Q: The target is acylphosphatase from Heteroconchia: MTDYPNYTDPSRFLSVDFEIVGLVQGVFFRKYALHAANKLGVTGWIKNTRTGGITGNIQGDKGRVALMKEWLCTVGSPQCVILACKFSNERELINLDHHHFTISPSDW

The starting nanobody, numbered sequentially along its chain, is: QLQLVESGGGLVQAGGSMRLSCAASGTLKPSYMGWHRQAPGKQRELVAKIFVDITYYDDSVKGRFTISRDNTKNTVYLQMNSLKVEDTAVYYCAAATRERPGTLYWGQGTQVTVSS

A: Every structure and every effect on binding described here comes from computation, not from measurement.

Q: The first trial is S31→A in the binder's CDR1. What does that do?

A: The serine rests against the target's E70 and T74 and hydrogen-bonds to both. With alanine, predicted affinity decreases. Only the contact with T74 survives, so the missing hydroxyl is the likely cost. The starting sequence remains the working design.

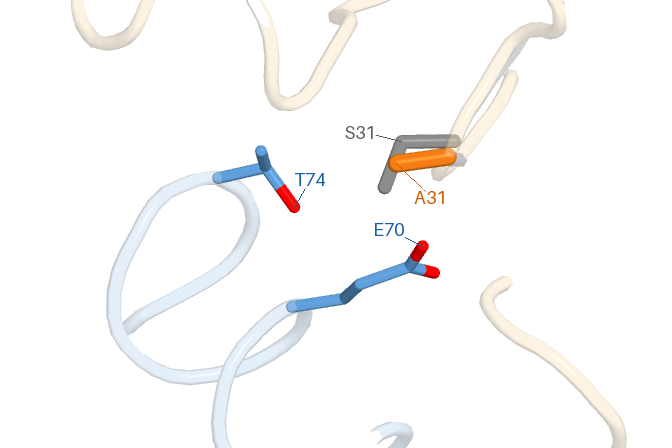
S31→A beside target E70 and T74, with the old side chain in gray, the new one in orange and the target's residues in blue. These views use one predicted model apiece and draw its polar contacts as dashes; a bond that most other predictions lack is treated as absent in the text.

Q: What about F51→Y in CDR2?

A: The phenylalanine lies against L67, E70, W71 and V75 on a target helix. Computed binding goes up, and Y51 enters the working design. The ring stays against the helix, while its hydroxyl bonds to target E70 and the backbone of L67. Those bonds probably outweigh the one that binder S31 loses to E70.

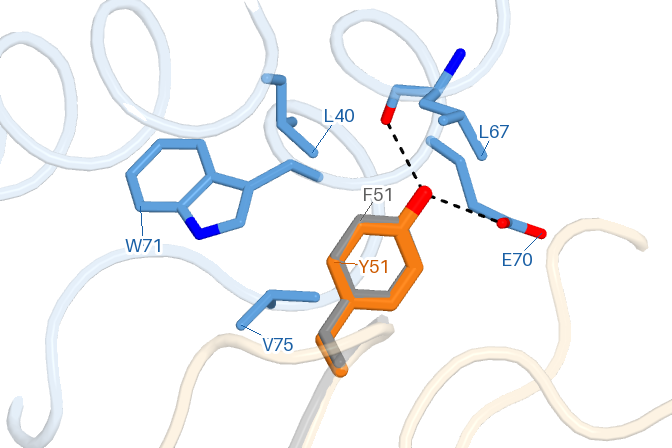
F51→Y among target L40, L67, E70, W71 and V75.

Q: And K29→R together with Y32→S, both in CDR1?

A: The lysine has no steady partner, and the binder's Y32 leans on target T74 and V75. Predicted affinity increases, so both mutations are kept. R29 forms a salt bridge with target E70, while S32 only grazes T74 and V75. The new charge pair is a plausible reason, though this trial cannot separate the two changes.

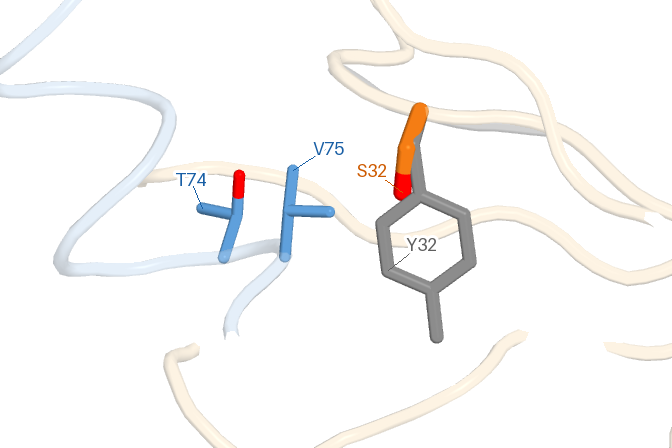
Binder Y32→S next to target T74 and V75.

Q: How does I54→N in CDR2 fare with T97→L and P101→V in CDR3?

A: I54 sits against target A36, K39 and L40. T97 just brushes target T74, as P101 does C73, I82 and L83. The variant is expected to be a much weaker binder and is dropped. It cannot be placed reliably on the target, so its contacts are unknown. A polar asparagine may suit that largely nonpolar patch poorly, but the CDR3 changes could also contribute.

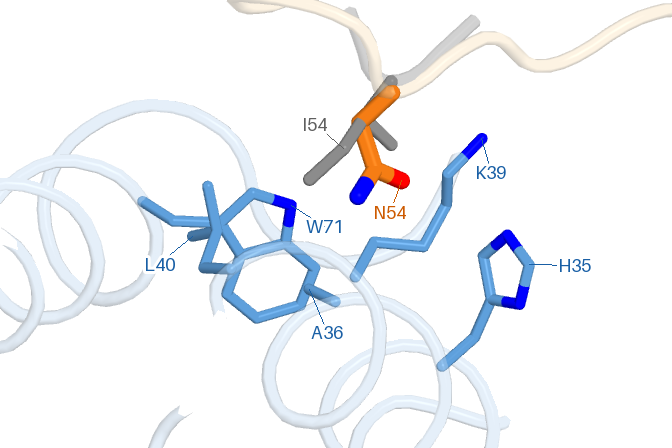
I54→N with target H35, A36, K39, L40 and W71.

Q: What happens with D53→A in CDR2 and T97→Y in CDR3?

A: Both residues are at the margin, D53 skimming target K39 and T97 skimming T74. Computed binding is essentially unchanged, and the working design stays as it is. A53 has no lasting contact and Y97 still hardly reaches T74, which suggests that neither position contributes much.

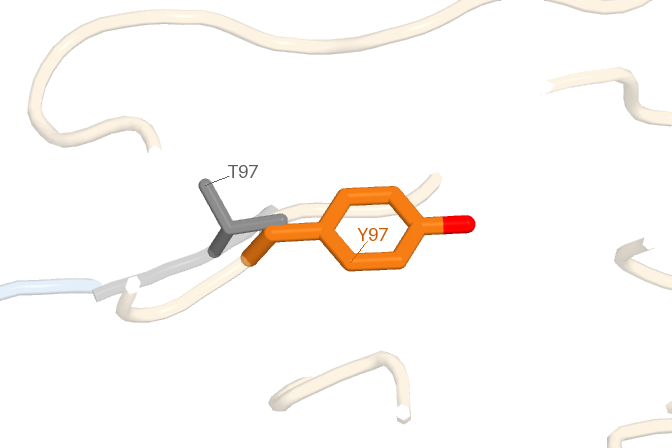
T97→Y, with no target residue near enough to be drawn.

Q: Suppose CDR2 takes K49→Y and Y56→F?

A: K49 hydrogen-bonds to the backbone of target V75, and Y56 rests on P78 in the adjoining loop. Predicted affinity decreases sharply, and the pair is set aside. No dependable binding arrangement emerges. A rigid tyrosine may be unable to reproduce the flexible lysine's backbone bond, although the loss of the hydroxyl at 56 could matter too.

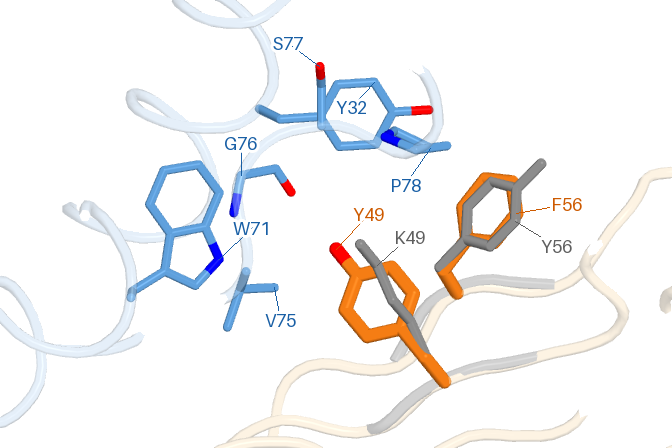
K49→Y and Y56→F, laid onto the earlier design's pose, near target Y32, W71, V75 and P78.

Q: What of K49→S, Y51→R and V52→W, all in CDR2?

A: K49 bonds to the target's V75 backbone, Y51 bonds to E70 and the L67 backbone, and V52 lightly touches L40 and L67. Together the mutations are expected to hurt badly, so none is kept. The binder's position becomes uncertain. Replacing two hydrogen-bonding residues while adding bulk beside them could well disrupt the fit.

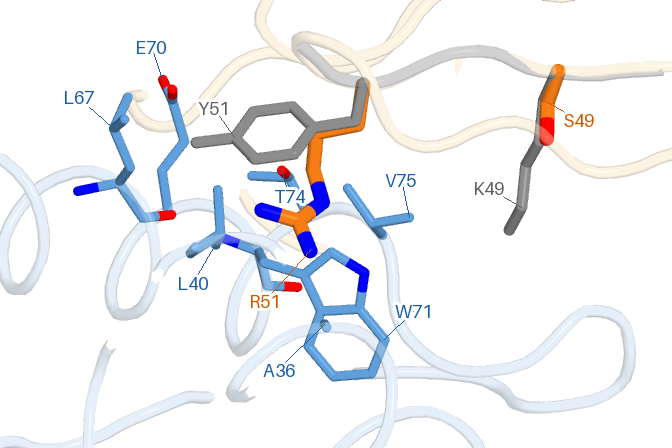
Y51→R and K49→S, overlaid on the earlier design's pose, with target L67, E70, W71 and V75.

Q: And A96→L alone, in CDR3?

A: The alanine sits against target T74. Computed binding goes down steeply, so alanine stays. Leucine still meets T74, but binder R29 loses its salt bridge and K49 its backbone bond. Binder R98 now pairs with target E70, and R100 touches target C73. The larger side chain seems to push the interface into a less favorable arrangement.

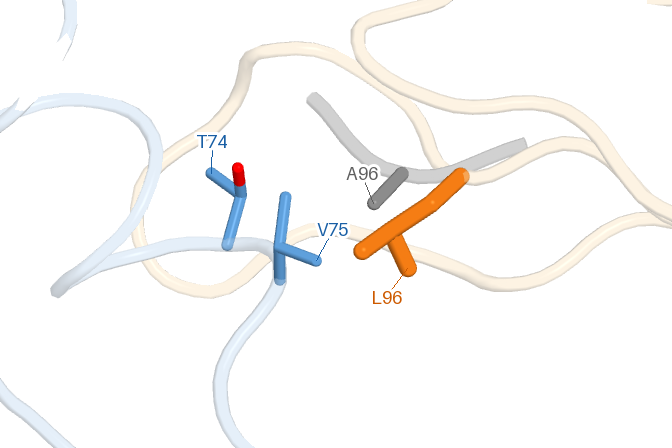
A96→L beside target T74 and V75.

Q: What does Y56→L do in CDR2?

A: The tyrosine contacts target P78. With leucine the design is expected to be a weaker binder, and Y56 is retained. L56 touches both P78 and the target's Y32, so the contacts alone do not explain the decline. An aromatic ring may simply suit the proline better.

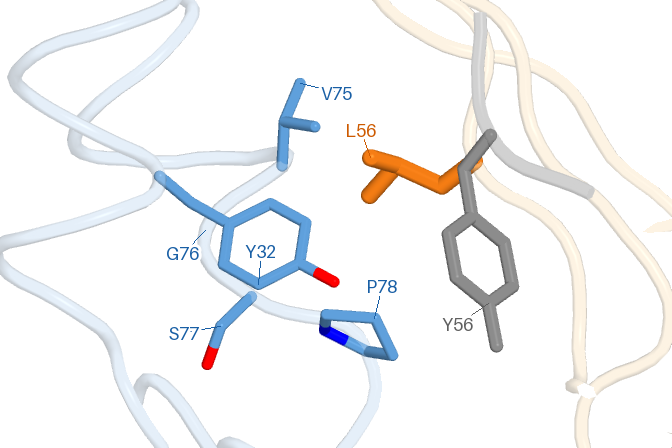
Y56→L with target Y32, V75, G76, S77 and P78.

Q: How about S31→A and S32→W in CDR1, with Y51→F in CDR2?

A: S31 touches target E70 and bonds to T74, S32 grazes T74 and V75, and Y51 bonds to E70 and the L67 backbone. Predicted affinity decreases, leaving the working design unchanged. W32 lies against T74 and V75 and bonds to the T74 backbone, but the hydroxyl bonds from 31 and 51 disappear. Binder L46 and Y56 leave target P78, with Y56 now meeting V75 and bonding to W71. The gains apparently fail to cover the losses.

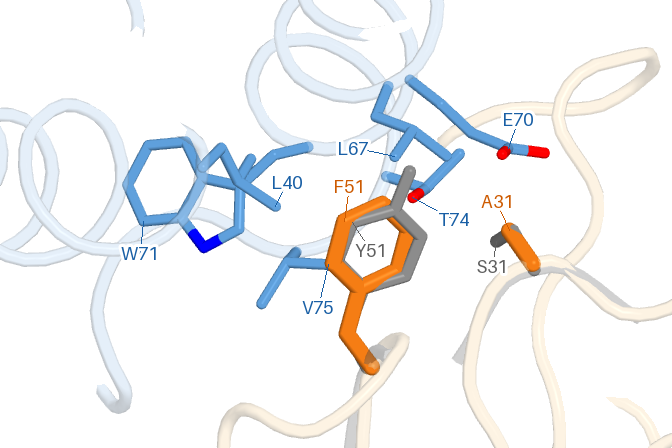
Y51→F and S31→A near target L67, E70, W71, T74 and V75.

Q: What follows from K49→Y and Y56→M in CDR2, plus G102→Y in CDR3?

A: K49 holds the target's V75 backbone, Y56 meets P78, and G102 makes a backbone-to-backbone hydrogen bond with I82 on a target strand. Computed binding goes far down, and the variant is discarded. Its placement is too uncertain to give contacts. Each mutation disturbs an existing interaction, so any of them could be responsible.

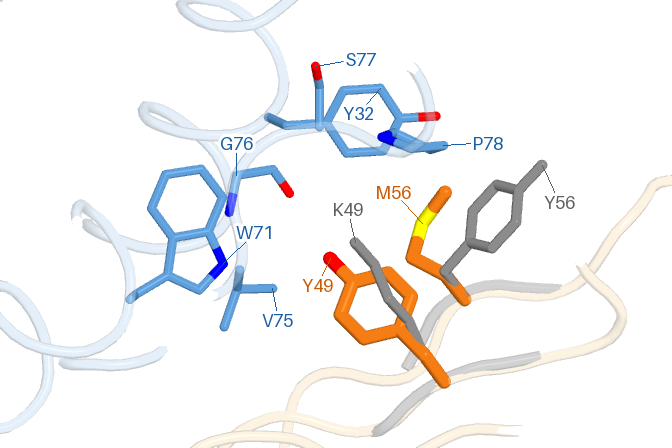
K49→Y and Y56→M, laid onto the earlier design's pose, beside target W71, V75, S77 and P78.

Q: And G102→L by itself?

A: The glycine's backbone bonds to that of target I82. Leucine is expected to hurt greatly, so glycine remains. L102 loses that bond and settles against target T74, while binder R98 replaces R29 as the partner of target E70. CDR3 probably needs glycine's small size or backbone flexibility to lie beside the strand.

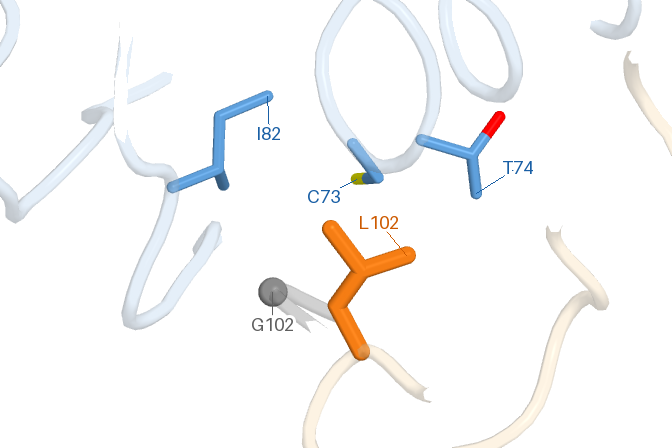
G102→L with target C73, T74 and I82.

Q: What about I54→L and Y56→W in CDR2, with T97→Q in CDR3?

A: I54 contacts target A36, K39 and L40, Y56 contacts P78, and T97 brushes T74. Predicted affinity decreases by a wide margin, and none is carried forward. The new residues keep those partners, and W56 adds the target's Y32, so the contacts offer no clear explanation. Side-chain shape at 54 or 56 may matter.

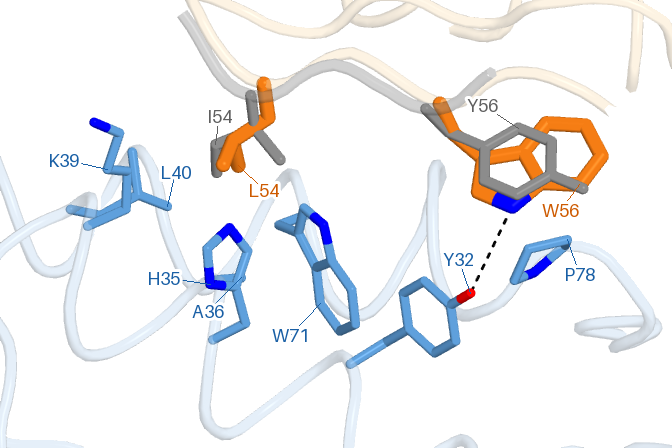
I54→L and Y56→W among target Y32, A36, K39, L40 and P78.

Q: How does the design respond to S31→A, V52→I and R98→A, one in each CDR?

A: S31 touches target E70 and bonds to T74. V52 only skims target L40 and L67, as R98 does E70 and T74. This variant is expected to be a stronger binder and becomes the working design.

I52 now rests against L67, A31 keeps contact with E70 and T74, and A98 stays peripheral. New hydrogen bonds link binder S32 to the target's T74 backbone, K49 to its S77 backbone and Y56 to its W71. Better nonpolar contact at 52 may help, but no mutation is isolated. Alanine at 31 may cost less than in the first trial because the serine has already lost its bond to E70.

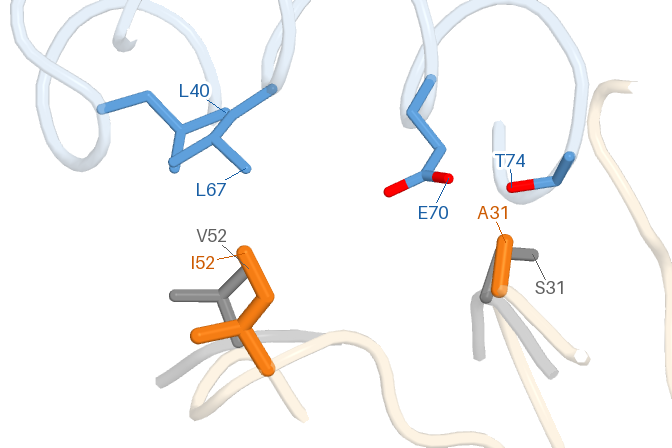
S31→A and V52→I with target L40, L67, E70 and T74.

Q: What do R29→Y and S32→G in CDR1 do alongside Y51→A in CDR2?

A: R29 pairs with target E70, S32 bonds to the T74 backbone, and Y51 bonds to L67 and E70 while lying against W71 and V75. Computed binding goes down heavily, so the working design stands. The variant has no well-defined position on the target, plausibly because so much of the hold on that helix is removed at once.

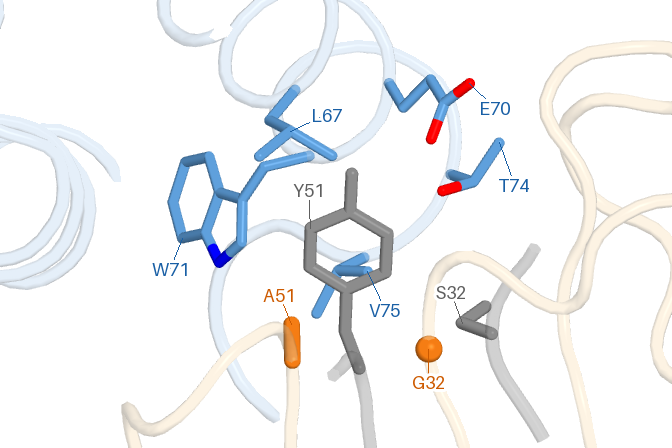
Y51→A and S32→G near target L67, E70, W71, T74 and V75.

Q: And Y51→V in CDR2 with A96→V and G102→A in CDR3?

A: Y51 lies on the same target helix, A96 meets T74, and G102 now only brushes target I82 and L83. The result is expected to be a far weaker binder and is not kept. Its contacts cannot be assigned with confidence. Losing the ring at 51 and enlarging two small CDR3 residues could each impair the fit.

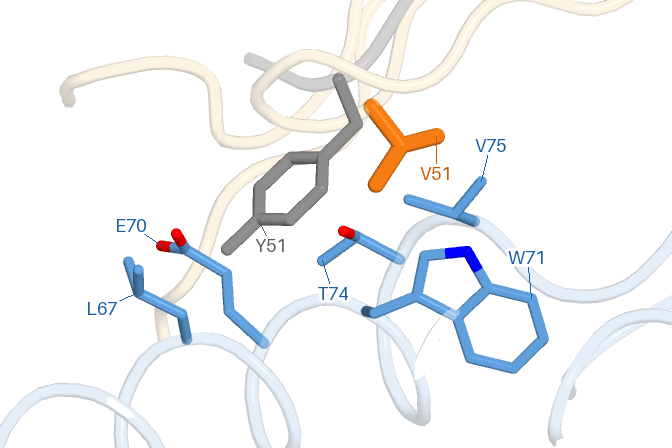
Y51→V, overlaid on the earlier design's pose, with target L67, E70, W71, T74 and V75.

Q: What happens with R29→K, S32→W and Y51→F?

A: R29 makes the salt bridge to target E70, S32 bonds to the T74 backbone, and Y51 bonds to E70 and the L67 backbone. Predicted affinity decreases greatly, and the set is dropped. W32 keeps the backbone bond, but K29 finds no steady partner and F51 has no hydroxyl to offer. Binder K49 loses its S77 bond and its snug fit against V75, and A96 leaves target T74. These losses probably add up.

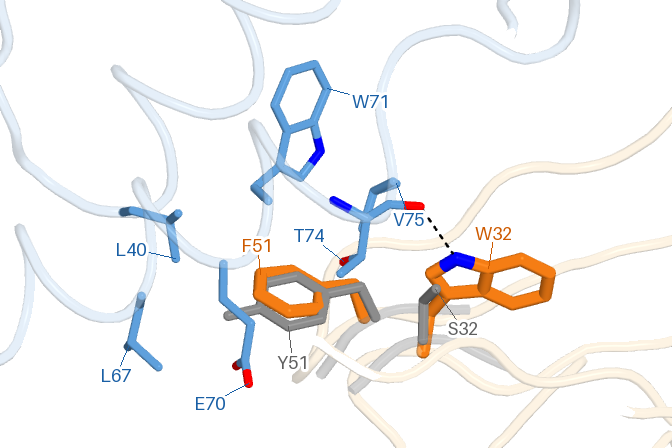
Y51→F and S32→W among target L67, E70, W71, T74 and V75.

Q: What if only S32→W and Y51→F are made?

A: S32 and Y51 start with the same bonds to the target helix. Computed binding goes down, though less steeply, and the working design is retained. W32 again bonds to the T74 backbone, and F51 again lacks tyrosine's hydrogen bonds. Binder K49, A96 and P101 lose their links to target S77, T74 and C85, respectively. The previous trial differs only by R29→K, so its larger drop points to a real contribution from arginine in the model, probably through the salt bridge.

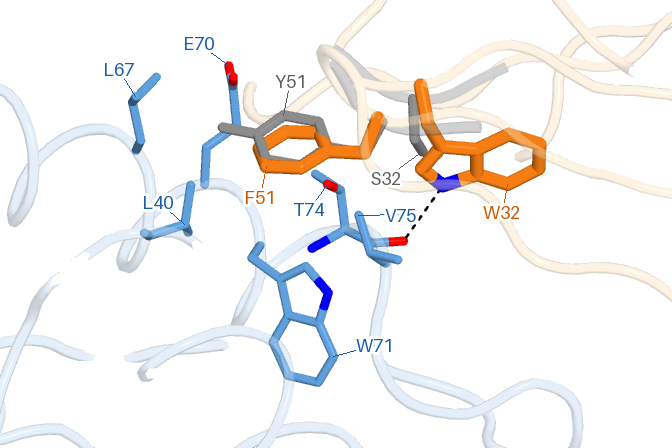
Y51→F and S32→W beside target L40, L67, E70, W71, T74 and V75.

Q: And A31→S, Y51→F and A98→R, across the three CDRs?

A: A31 contacts target E70 and T74, A98 grazes them, and Y51 bonds to E70 and the L67 backbone. The combination is expected to hurt and is not adopted. S31 bonds to E70 and T74, and R98 lies against target C73 and T74, but F51 makes no hydrogen bonds. That loss is the likeliest cause, given the predicted gain from F51→Y alone.

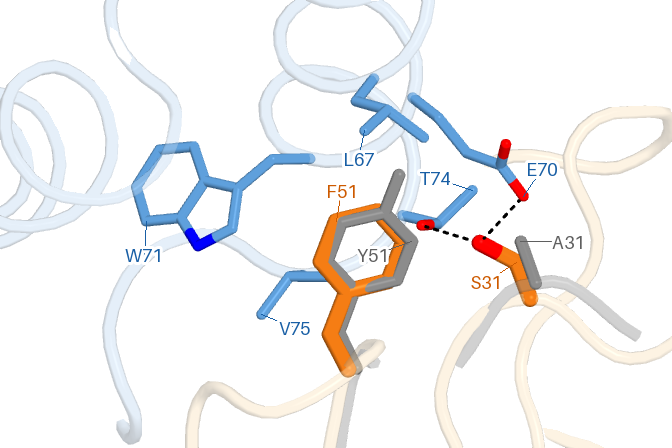
Y51→F and A31→S with target L67, E70, W71, T74 and V75.

Q: Which design ranks best overall?

A: It carries K29→R, S31→A, Y32→S, F51→Y, V52→I and R98→A, and its predicted affinity is far above that of the start, with a confidently modelled interface. Its sequence is: QLQLVESGGGLVQAGGSMRLSCAASGTLRPASMGWHRQAPGKQRELVAKIYIDITYYDDSVKGRFTISRDNTKNTVYLQMNSLKVEDTAVYYCAAATAERPGTLYWGQGTQVTVSS

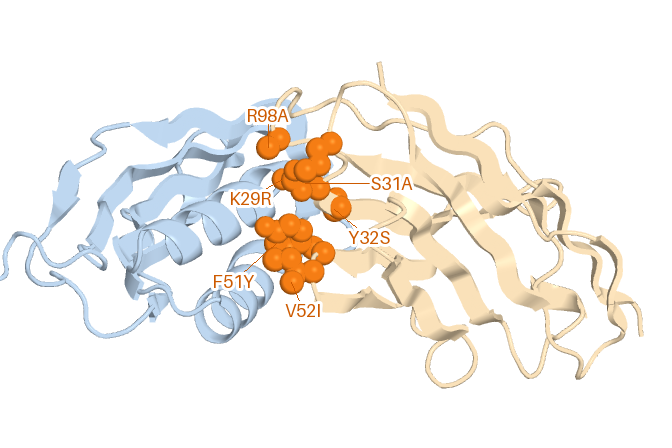
The whole final complex, with the target in pale blue, the binder in pale orange and the side chains that differ from the start as orange spheres.

Q: So what does this target want from a binder?

A: The predictions favor a firm hold on the target helix spanning L67 to V75. The clearest preferences are tyrosine at binder position 51, supplying both a ring and a hydrogen-bonding hydroxyl, and arginine at 29 to pair with target E70. Small residues at 31 and 32 fit beside target T74, lysine at 49 reaches the V75 and S77 backbone, and isoleucines at 52 and 54 cover L67 and the patch of A36, K39 and L40, though support for these comes from combined mutations. Tyrosine at 56, which ends up against the target's Y32 and V75 and bonded to W71, is preferred to leucine.

The predictions also favor keeping binder A96 and G102 small, since leucine at either rearranges contacts well beyond the mutation. They argue against bulk there, against giving up the hydroxyl at 51, and against assuming that a similar side chain, such as lysine for arginine at 29, will do the same job.